# Mutating a nanobody against a TetR family regulator

The target is a TetR family transcriptional regulator C-terminal domain-containing protein from Streptosporangiales.

Target sequence: MPVAEVAELAARLVHAELREDRRRTLARYELALEATRRPELRALYDARGRHFRRTAVALLAAAGSNDPERHGDRLVAFAEGLMFYALAGAGAEPGLDDLRTAVRDFLNGVLR

Starting nanobody, numbered sequentially rather than by an antibody scheme: EVQLVESGGGLVQAGGSLRLSCVASGITSGLEFAAWYRQPPGNERDWVATILGDVTTYADSVKGRFTVSRDNAKNTLYLQMNSLEPEDTATYYCWDHDEKIWGQGTLVTVSS

Structure prediction before any mutation:
Amino acid sequence: MPVAEVAELAARLVHAELREDRRRTLARYELALEATRRPELRALYDARGRHFRRTAVALLAAAGSNDPERHGDRLVAFAEGLMFYALAGAGAEPGLDDLRTAVRDFLNGVLR
Amino acid sequence: EVQLVESGGGLVQAGGSLRLSCVASGITSGLEFAAWYRQPPGNERDWVATILGDVTTYADSVKGRFTVSRDNAKNTLYLQMNSLEPEDTATYYCWDHDEKIWGQGTLVTVSS
């Protein structure tokens, strides 16, 4: 699958989390913080994170990564940083074209 | 065991339409991230279309003519092919990114 199309898929998913699933995303960050203080919540939070990681790994494999597990984990970290910066941090909410560029830059960096 | 079975291929005149189906069996969460590929006679397998959640992407050669969709109740992936051209002649394959499996393929022949 062409890298540009993988970037499109990932950018549109992040964009949807920012616009359509905002409340759910904010709740997930609240759970993450609570899980640092309450070990009984750690396993619940980690279980939810496995879905995102599985999707990211599949995206990197589709892009032709030679290490989809590692690169997928990095994609999750990158996307979470973009979302957190927009939703809770000092950043403006990125548009879809901004996200396309950001993910394409990321993929070009890890697939070299 | 998870299996993908394509159907709906056949002989069609240029300008015609076909709808391909890919039925998944033994799947509990399959087809969330799935794709159509095609292999023209004597050539490599080429990417056609992808669905991930509600997001779809298409190869440039099929944009505006082909539509991928999924029916979760039937565990079935569809490819609606309109305005078919002789260059669309190929064996069409369904691919599931999570299970990493191919179907057996269905032959589409477009005559001029």

All structures and effects on binding here are computed predictions, and none has been tested by experiment.

## 1. E99D

Q: The starting nanobody is our first template. What happens when E99D shortens an acidic side chain in its CDR3?

A: Predicted binding is essentially unchanged, so the template stays. Neither glutamate nor aspartate makes lasting contact with the target.

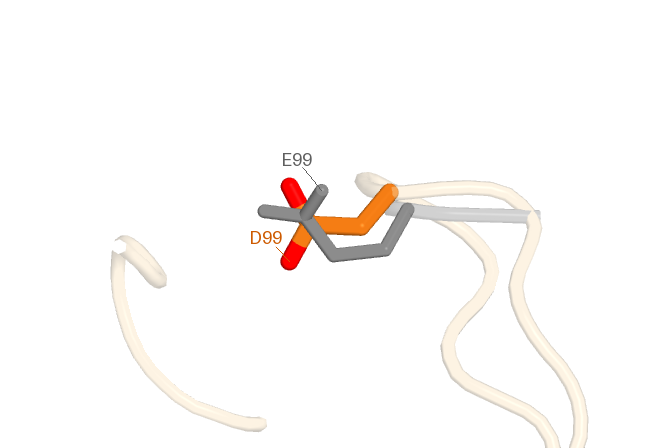
E99D, with no target residue near enough to draw; close-ups show old side chains in gray, new ones in orange and target residues in blue. Each close-up shows one of several predicted models, with close polar atoms joined by dashes; only those that persist from model to model count as bonds in the text.

## 2. H97Y

Q: What does H97Y, a larger aromatic ring in CDR3, do?

A: The variant ranks worse and is set aside. H97 rests against target A62, but the tyrosine variant cannot be placed reliably, so contacts offer no explanation.

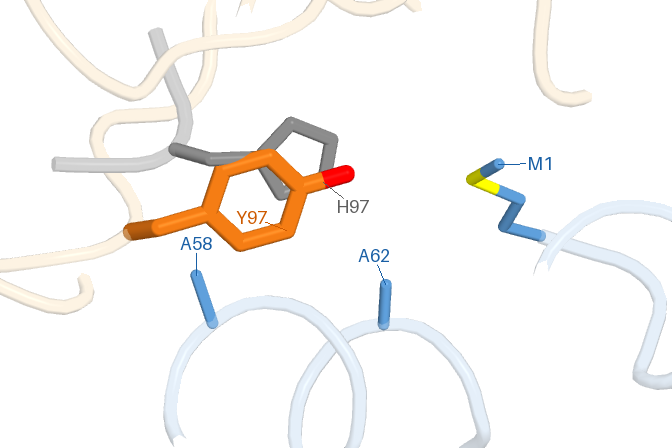
H97Y beside target M1, A58 and A62.

## 3. L52P and T56F

Q: How do L52P and T56F fare together in CDR2?

A: Predicted binding is reduced. In the template, L52 lies against target L9, L13, T55 and L59, while the backbone of binder T56 hydrogen-bonds to target R12. The variant's pose is uncertain. Proline may sacrifice hydrophobic contact or distort the loop, but either mutation could be responsible.

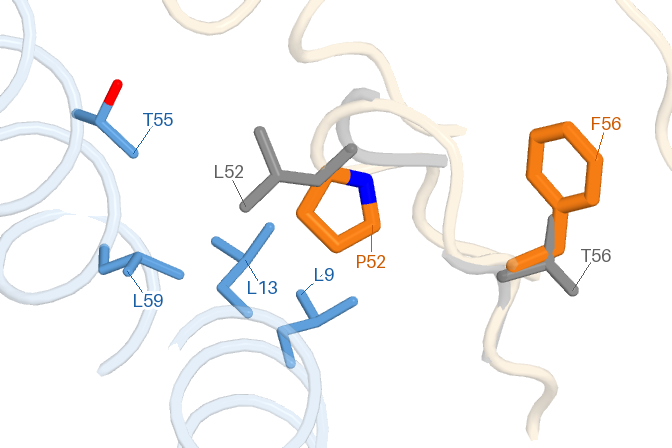
L52P and T56F laid onto the template's pose, with target L9, L13, T55 and L59.

## 4. F33L and T50V

Q: What about F33L in CDR1 with T50V in CDR2?

A: By the model, this variant is less likely to bind. Binder F33 touches target A58 and L59, and binder T50 touches target M1 and L9. The mutations remove an aromatic ring and a hydroxyl together, and no dependable pose emerges to suggest which matters.

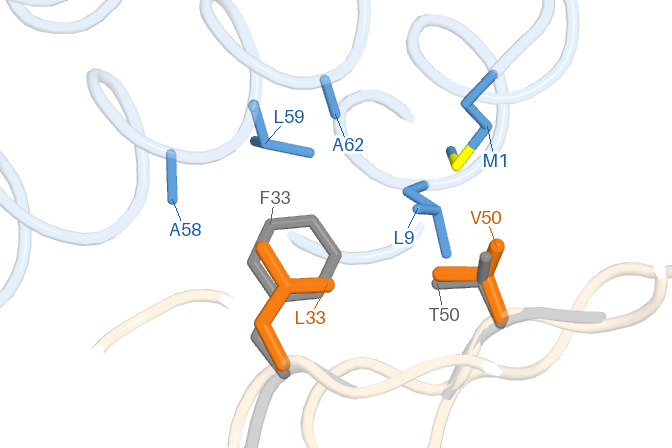
F33L and T50V overlaid on the template's pose, with target M1, L9, A58, L59 and A62.

## 5. F33P

Q: Suppose F33P alone puts proline into CDR1?

A: It ranks worse, and its placement is unclear. Losing the ring against target A58 and L59 is a plausible cause, as is proline's restriction of the backbone.

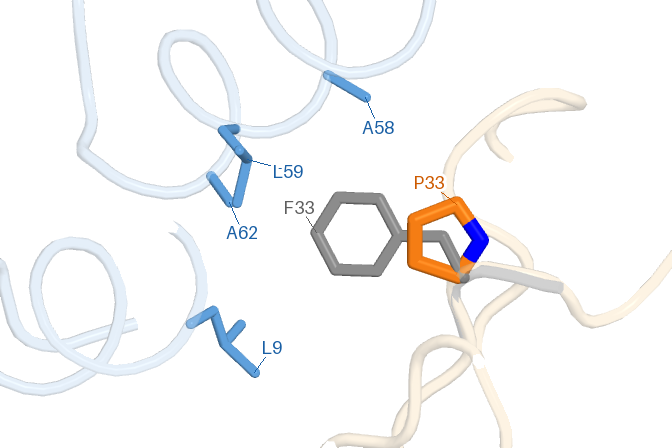
F33P laid onto the template's pose, with target L9, A58, L59 and A62.

## 6. T57V

Q: T57V exchanges a hydroxyl for a methyl group in CDR2. What follows?

A: Predicted binding is improved, and T57V enters the template. Threonine touches target L9; valine also lies against E5 and E8 on the same helical stretch. A nonpolar group of similar size probably suits the leucine and the hydrocarbon stems of the glutamates better.

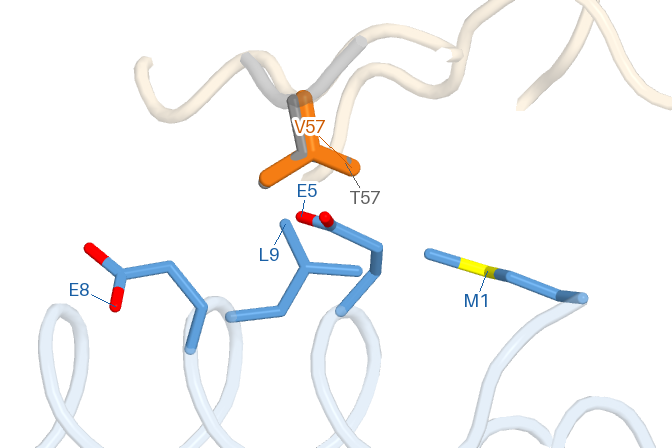
T57V with target M1, E5, E8 and L9.

## 7. G53Y and V55I

Q: What happens when G53Y and V55I add bulk to CDR2?

A: The variant ranks better, and both mutations are kept. Where glycine has no steady contact, Y53 leans on target L13 and hydrogen-bonds to target H51 and T55. Binder I55 keeps valine's contacts with target L9 and R12 and also reaches L13. Fuller coverage of this surface may explain the gain, though this variant cannot divide the credit.

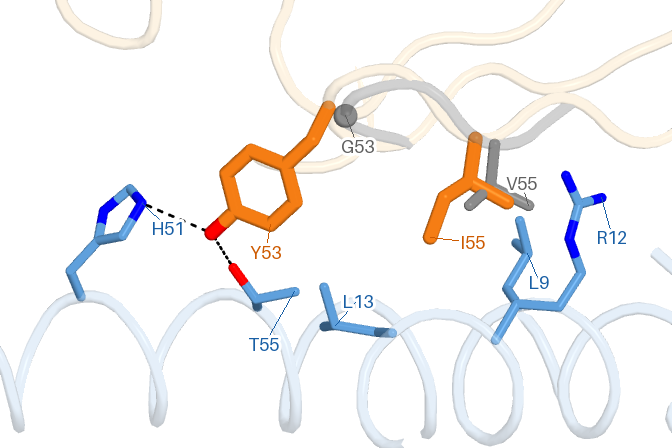
G53Y and V55I with target L9, R12, L13, H51 and T55.

## 8. T50P and L52M

Q: How does the template respond to T50P and L52M in CDR2?

A: Predicted binding is greatly reduced, and both are dropped. In the template, T50 meets target M1, and L52 meets target L9, L13, T55 and L59. The variant has no trustworthy pose. Proline might disturb the backbone, or flexible methionine might fit the patch less well than branched leucine.

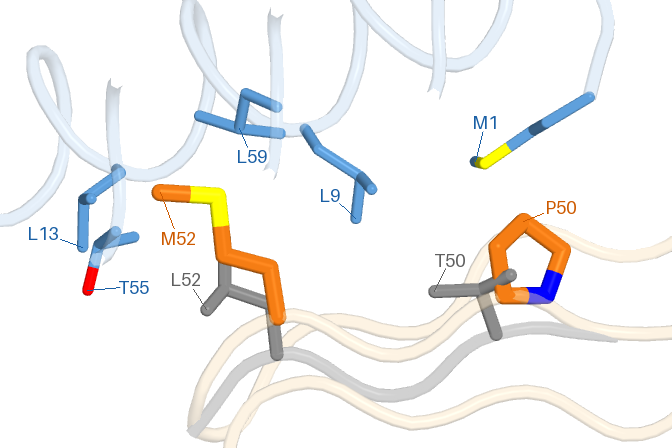
T50P and L52M overlaid on the template's pose, with target M1, L9, L13, T55 and L59.

## 9. H97Y

Q: What does H97Y do in a template that now carries Y53, I55 and V57?

A: This time the model finds the variant more likely to bind, and Y97 joins the template. Tyrosine keeps the contact with target A62 and adds target M1. Binder F33 now touches M1 too, and framework Y37 hydrogen-bonds to that residue's backbone. Since the same mutation ranks worse in variant 2, its value depends on context; perhaps the altered CDR2 steadies a pose that tyrosine can use.

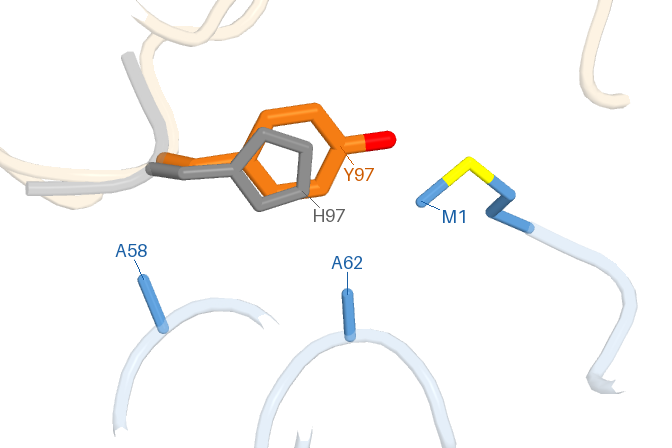
H97Y with target M1, A58 and A62.

## 10. D98N and E99D

Q: In CDR3, D98N removes a charge and E99D shortens its neighbor. What is the result?

A: The variant ranks about the same and is not adopted. D98 forms a salt bridge with target R54, whereas asparagine only grazes target R54 and A58. Position 99 remains disengaged. The bridge seems to contribute little, as is common for charge pairs exposed to water.

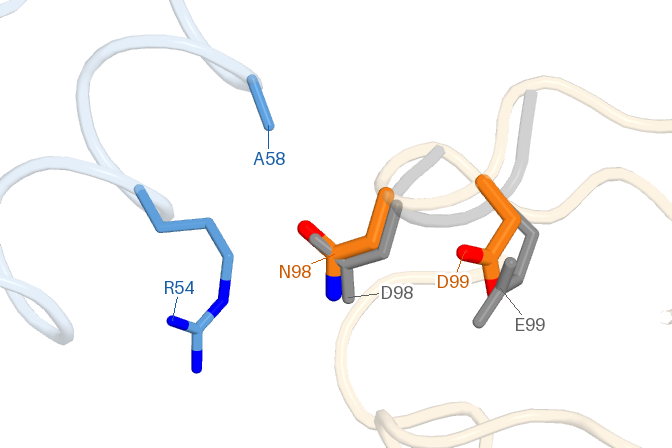
D98N and E99D with target R54 and A58.

## 11. E99D

Q: And E99D by itself in the current template?

A: Again predicted binding hardly moves, and E99 stays. Neither side chain settles against the target.

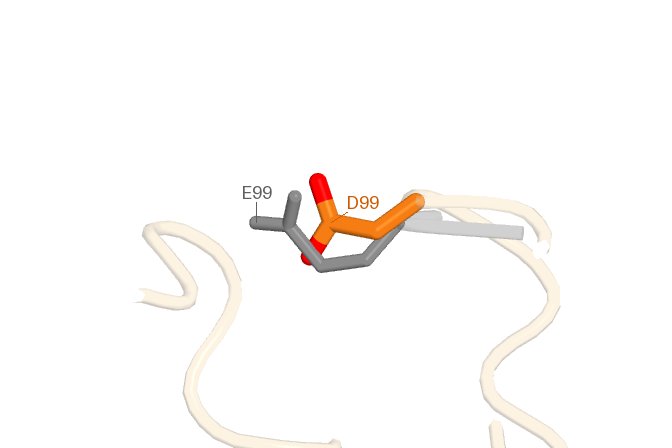
E99D, with no target residue close enough to show.

## 12. F33P and E99D

Q: What if F33P accompanies E99D?

A: The variant ranks far worse. F33 covers target M1, A58 and L59, while proline touches target T55 and L59. Binder Y97 picks up target A58 and L59, but binder L52 loses target L9, and Y53 loses its hydrogen bond to target T55. Because E99D alone is neutral, proline is the likely cause, with effects that appear to spread into CDR2.

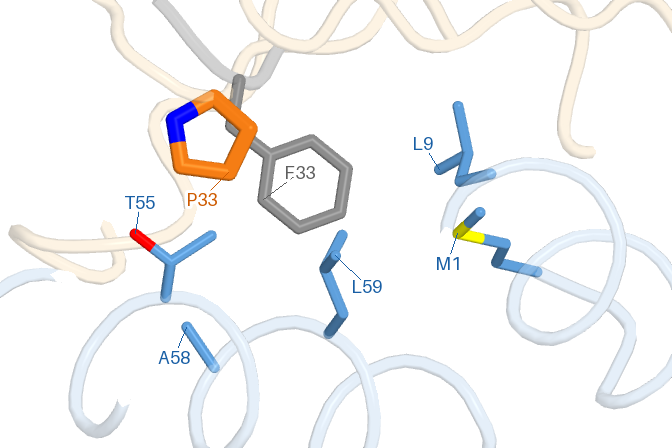
F33P with target M1, L9, T55, A58 and L59.

## 13. F33L and D98N

Q: How does F33L fare alongside D98N?

A: Predicted binding is reduced. Leucine keeps target L59 but gives up M1 and A58, and N98 forfeits the salt bridge to target R54. Binder T50 gains target L9, while the hydrogen bond from Y53 to target T55 disappears. D98N is tolerated in variant 10, so suspicion falls on leucine, which offers less surface than the ring.

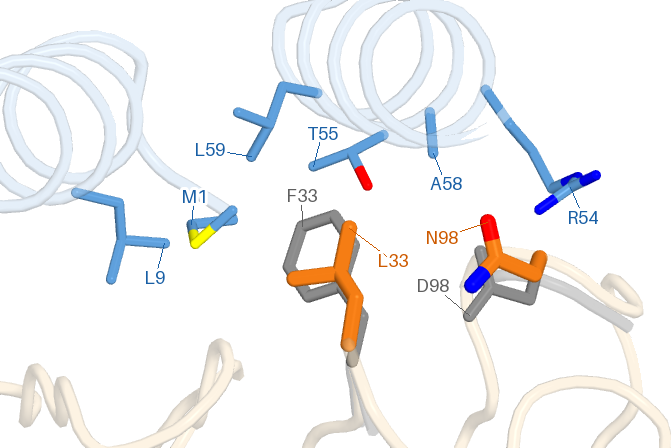
F33L and D98N with target M1, L9, R54, T55, A58 and L59.

## 14. V57F

Q: What comes of V57F, which adds an aromatic ring to CDR2?

A: By the model, the variant is far less likely to bind. Valine nestles against target E5, E8 and L9, whereas the phenylalanine variant finds no reliable placement. The ring may be too large to sit so near the helix.

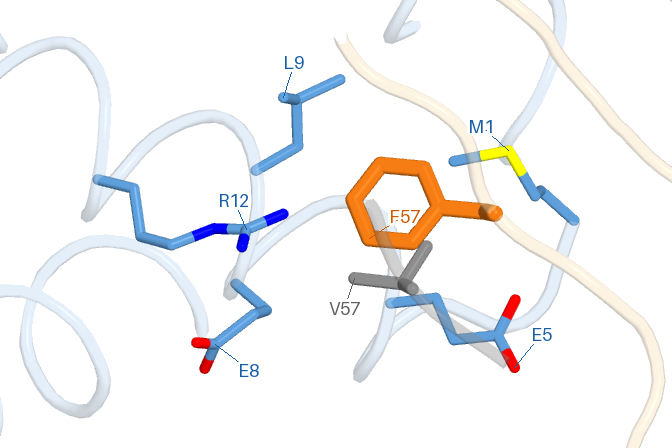
V57F with target M1, E5, E8, L9 and R12.

## 15. I55V

Q: I55V restores the original valine while Y53 stays. What happens?

A: Predicted binding is sharply reduced, so I55 stays. Valine still touches target L9, R12 and L13, though binder L52 loses target L9. This isolates isoleucine's extra carbon as important in this template. It may tighten the local packing, but the contacts hardly explain so large a drop.

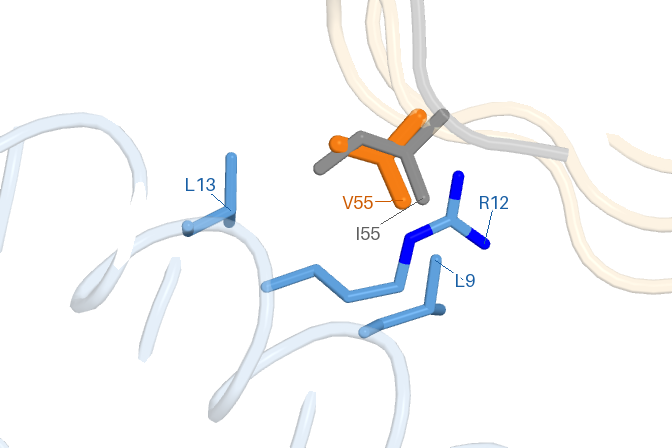
I55V with target L9, R12 and L13.

## 16. Y97W

Q: What about Y97W, a larger ring system in CDR3?

A: It ranks worse. Tryptophan retains target A62 but loses target M1, which also parts from binder F33 and Y37. Tyrosine's shape apparently supports the arrangement around M1 better.

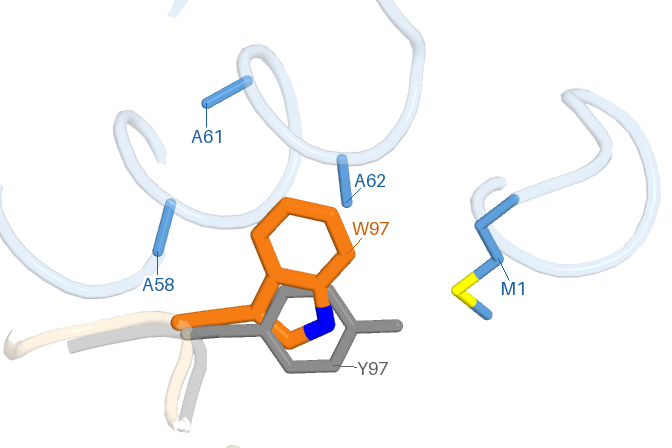
Y97W with target M1, A58, A61 and A62.

## 17. V57E

Q: V57E brings a negative charge into CDR2. How does it fare?

A: The model rates it less likely to bind, and V57 stays. Glutamate keeps valine's contacts with target E8 and L9 and forms a salt bridge with target R12, but its charge lies near target E5 and E8. Repulsion probably outweighs the new attraction.

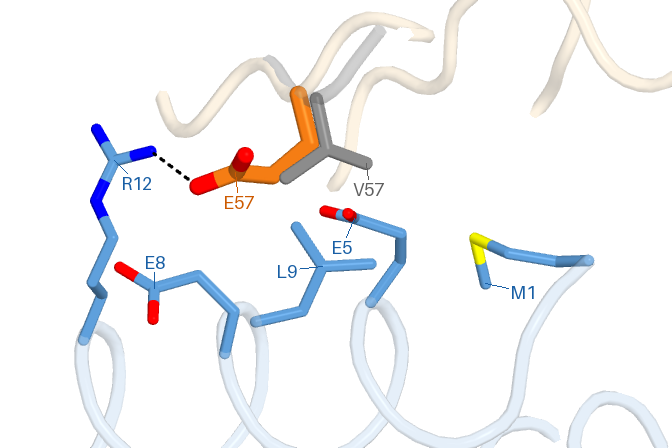
V57E with target M1, E5, E8, L9 and R12.

## What the predictions favor

The best design is variant 9, which carries G53Y, V55I, T57V and H97Y. It ranks far better than the start, and its interface is modeled with confidence.

Final sequence: EVQLVESGGGLVQAGGSLRLSCVASGITSGLEFAAWYRQPPGNERDWVATILYDITVYADSVKGRFTVSRDNAKNTLYLQMNSLEPEDTATYYCWDYDEKIWGQGTLVTVSS

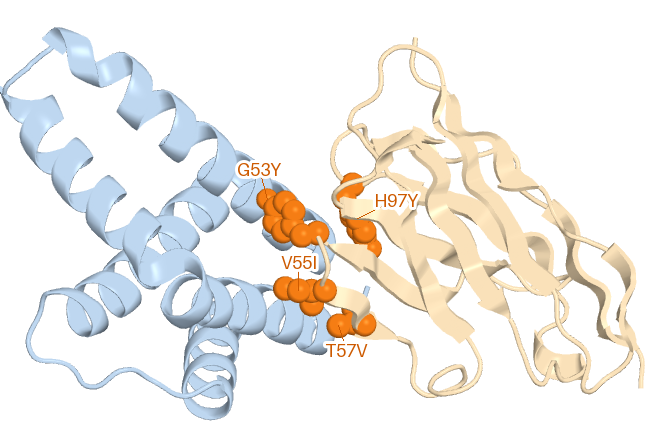
The final complex, with the target pale blue, the binder pale orange and the mutated side chains as orange spheres.

The predictions favor a closely fitted, largely nonpolar CDR2 against the target's helices. That means leucine at binder position 52 over target L9, L13 and L59, isoleucine at 55 against target L9, R12 and L13, and compact, uncharged valine at 57 beside target E5 and E8. Binder Y53 adds hydrogen bonds to target H51 and T55, although its separate contribution is untested.

Around target M1, A58, L59 and A62, they favor aromatics: phenylalanine at binder position 33 and, once the CDR2 mutations are present, tyrosine at 97, with framework Y37 and W47 also contacting M1. Binder E32 and D98 pair with target R54, but the D98 bridge appears dispensable, and either acid serves at 99.

They disfavor replacing binder F33 with leucine or proline, shortening I55, and placing phenylalanine or glutamate at 57 or tryptophan at 97. Prolines at 50 and 52 also look unfavorable, though each is tried only alongside another mutation.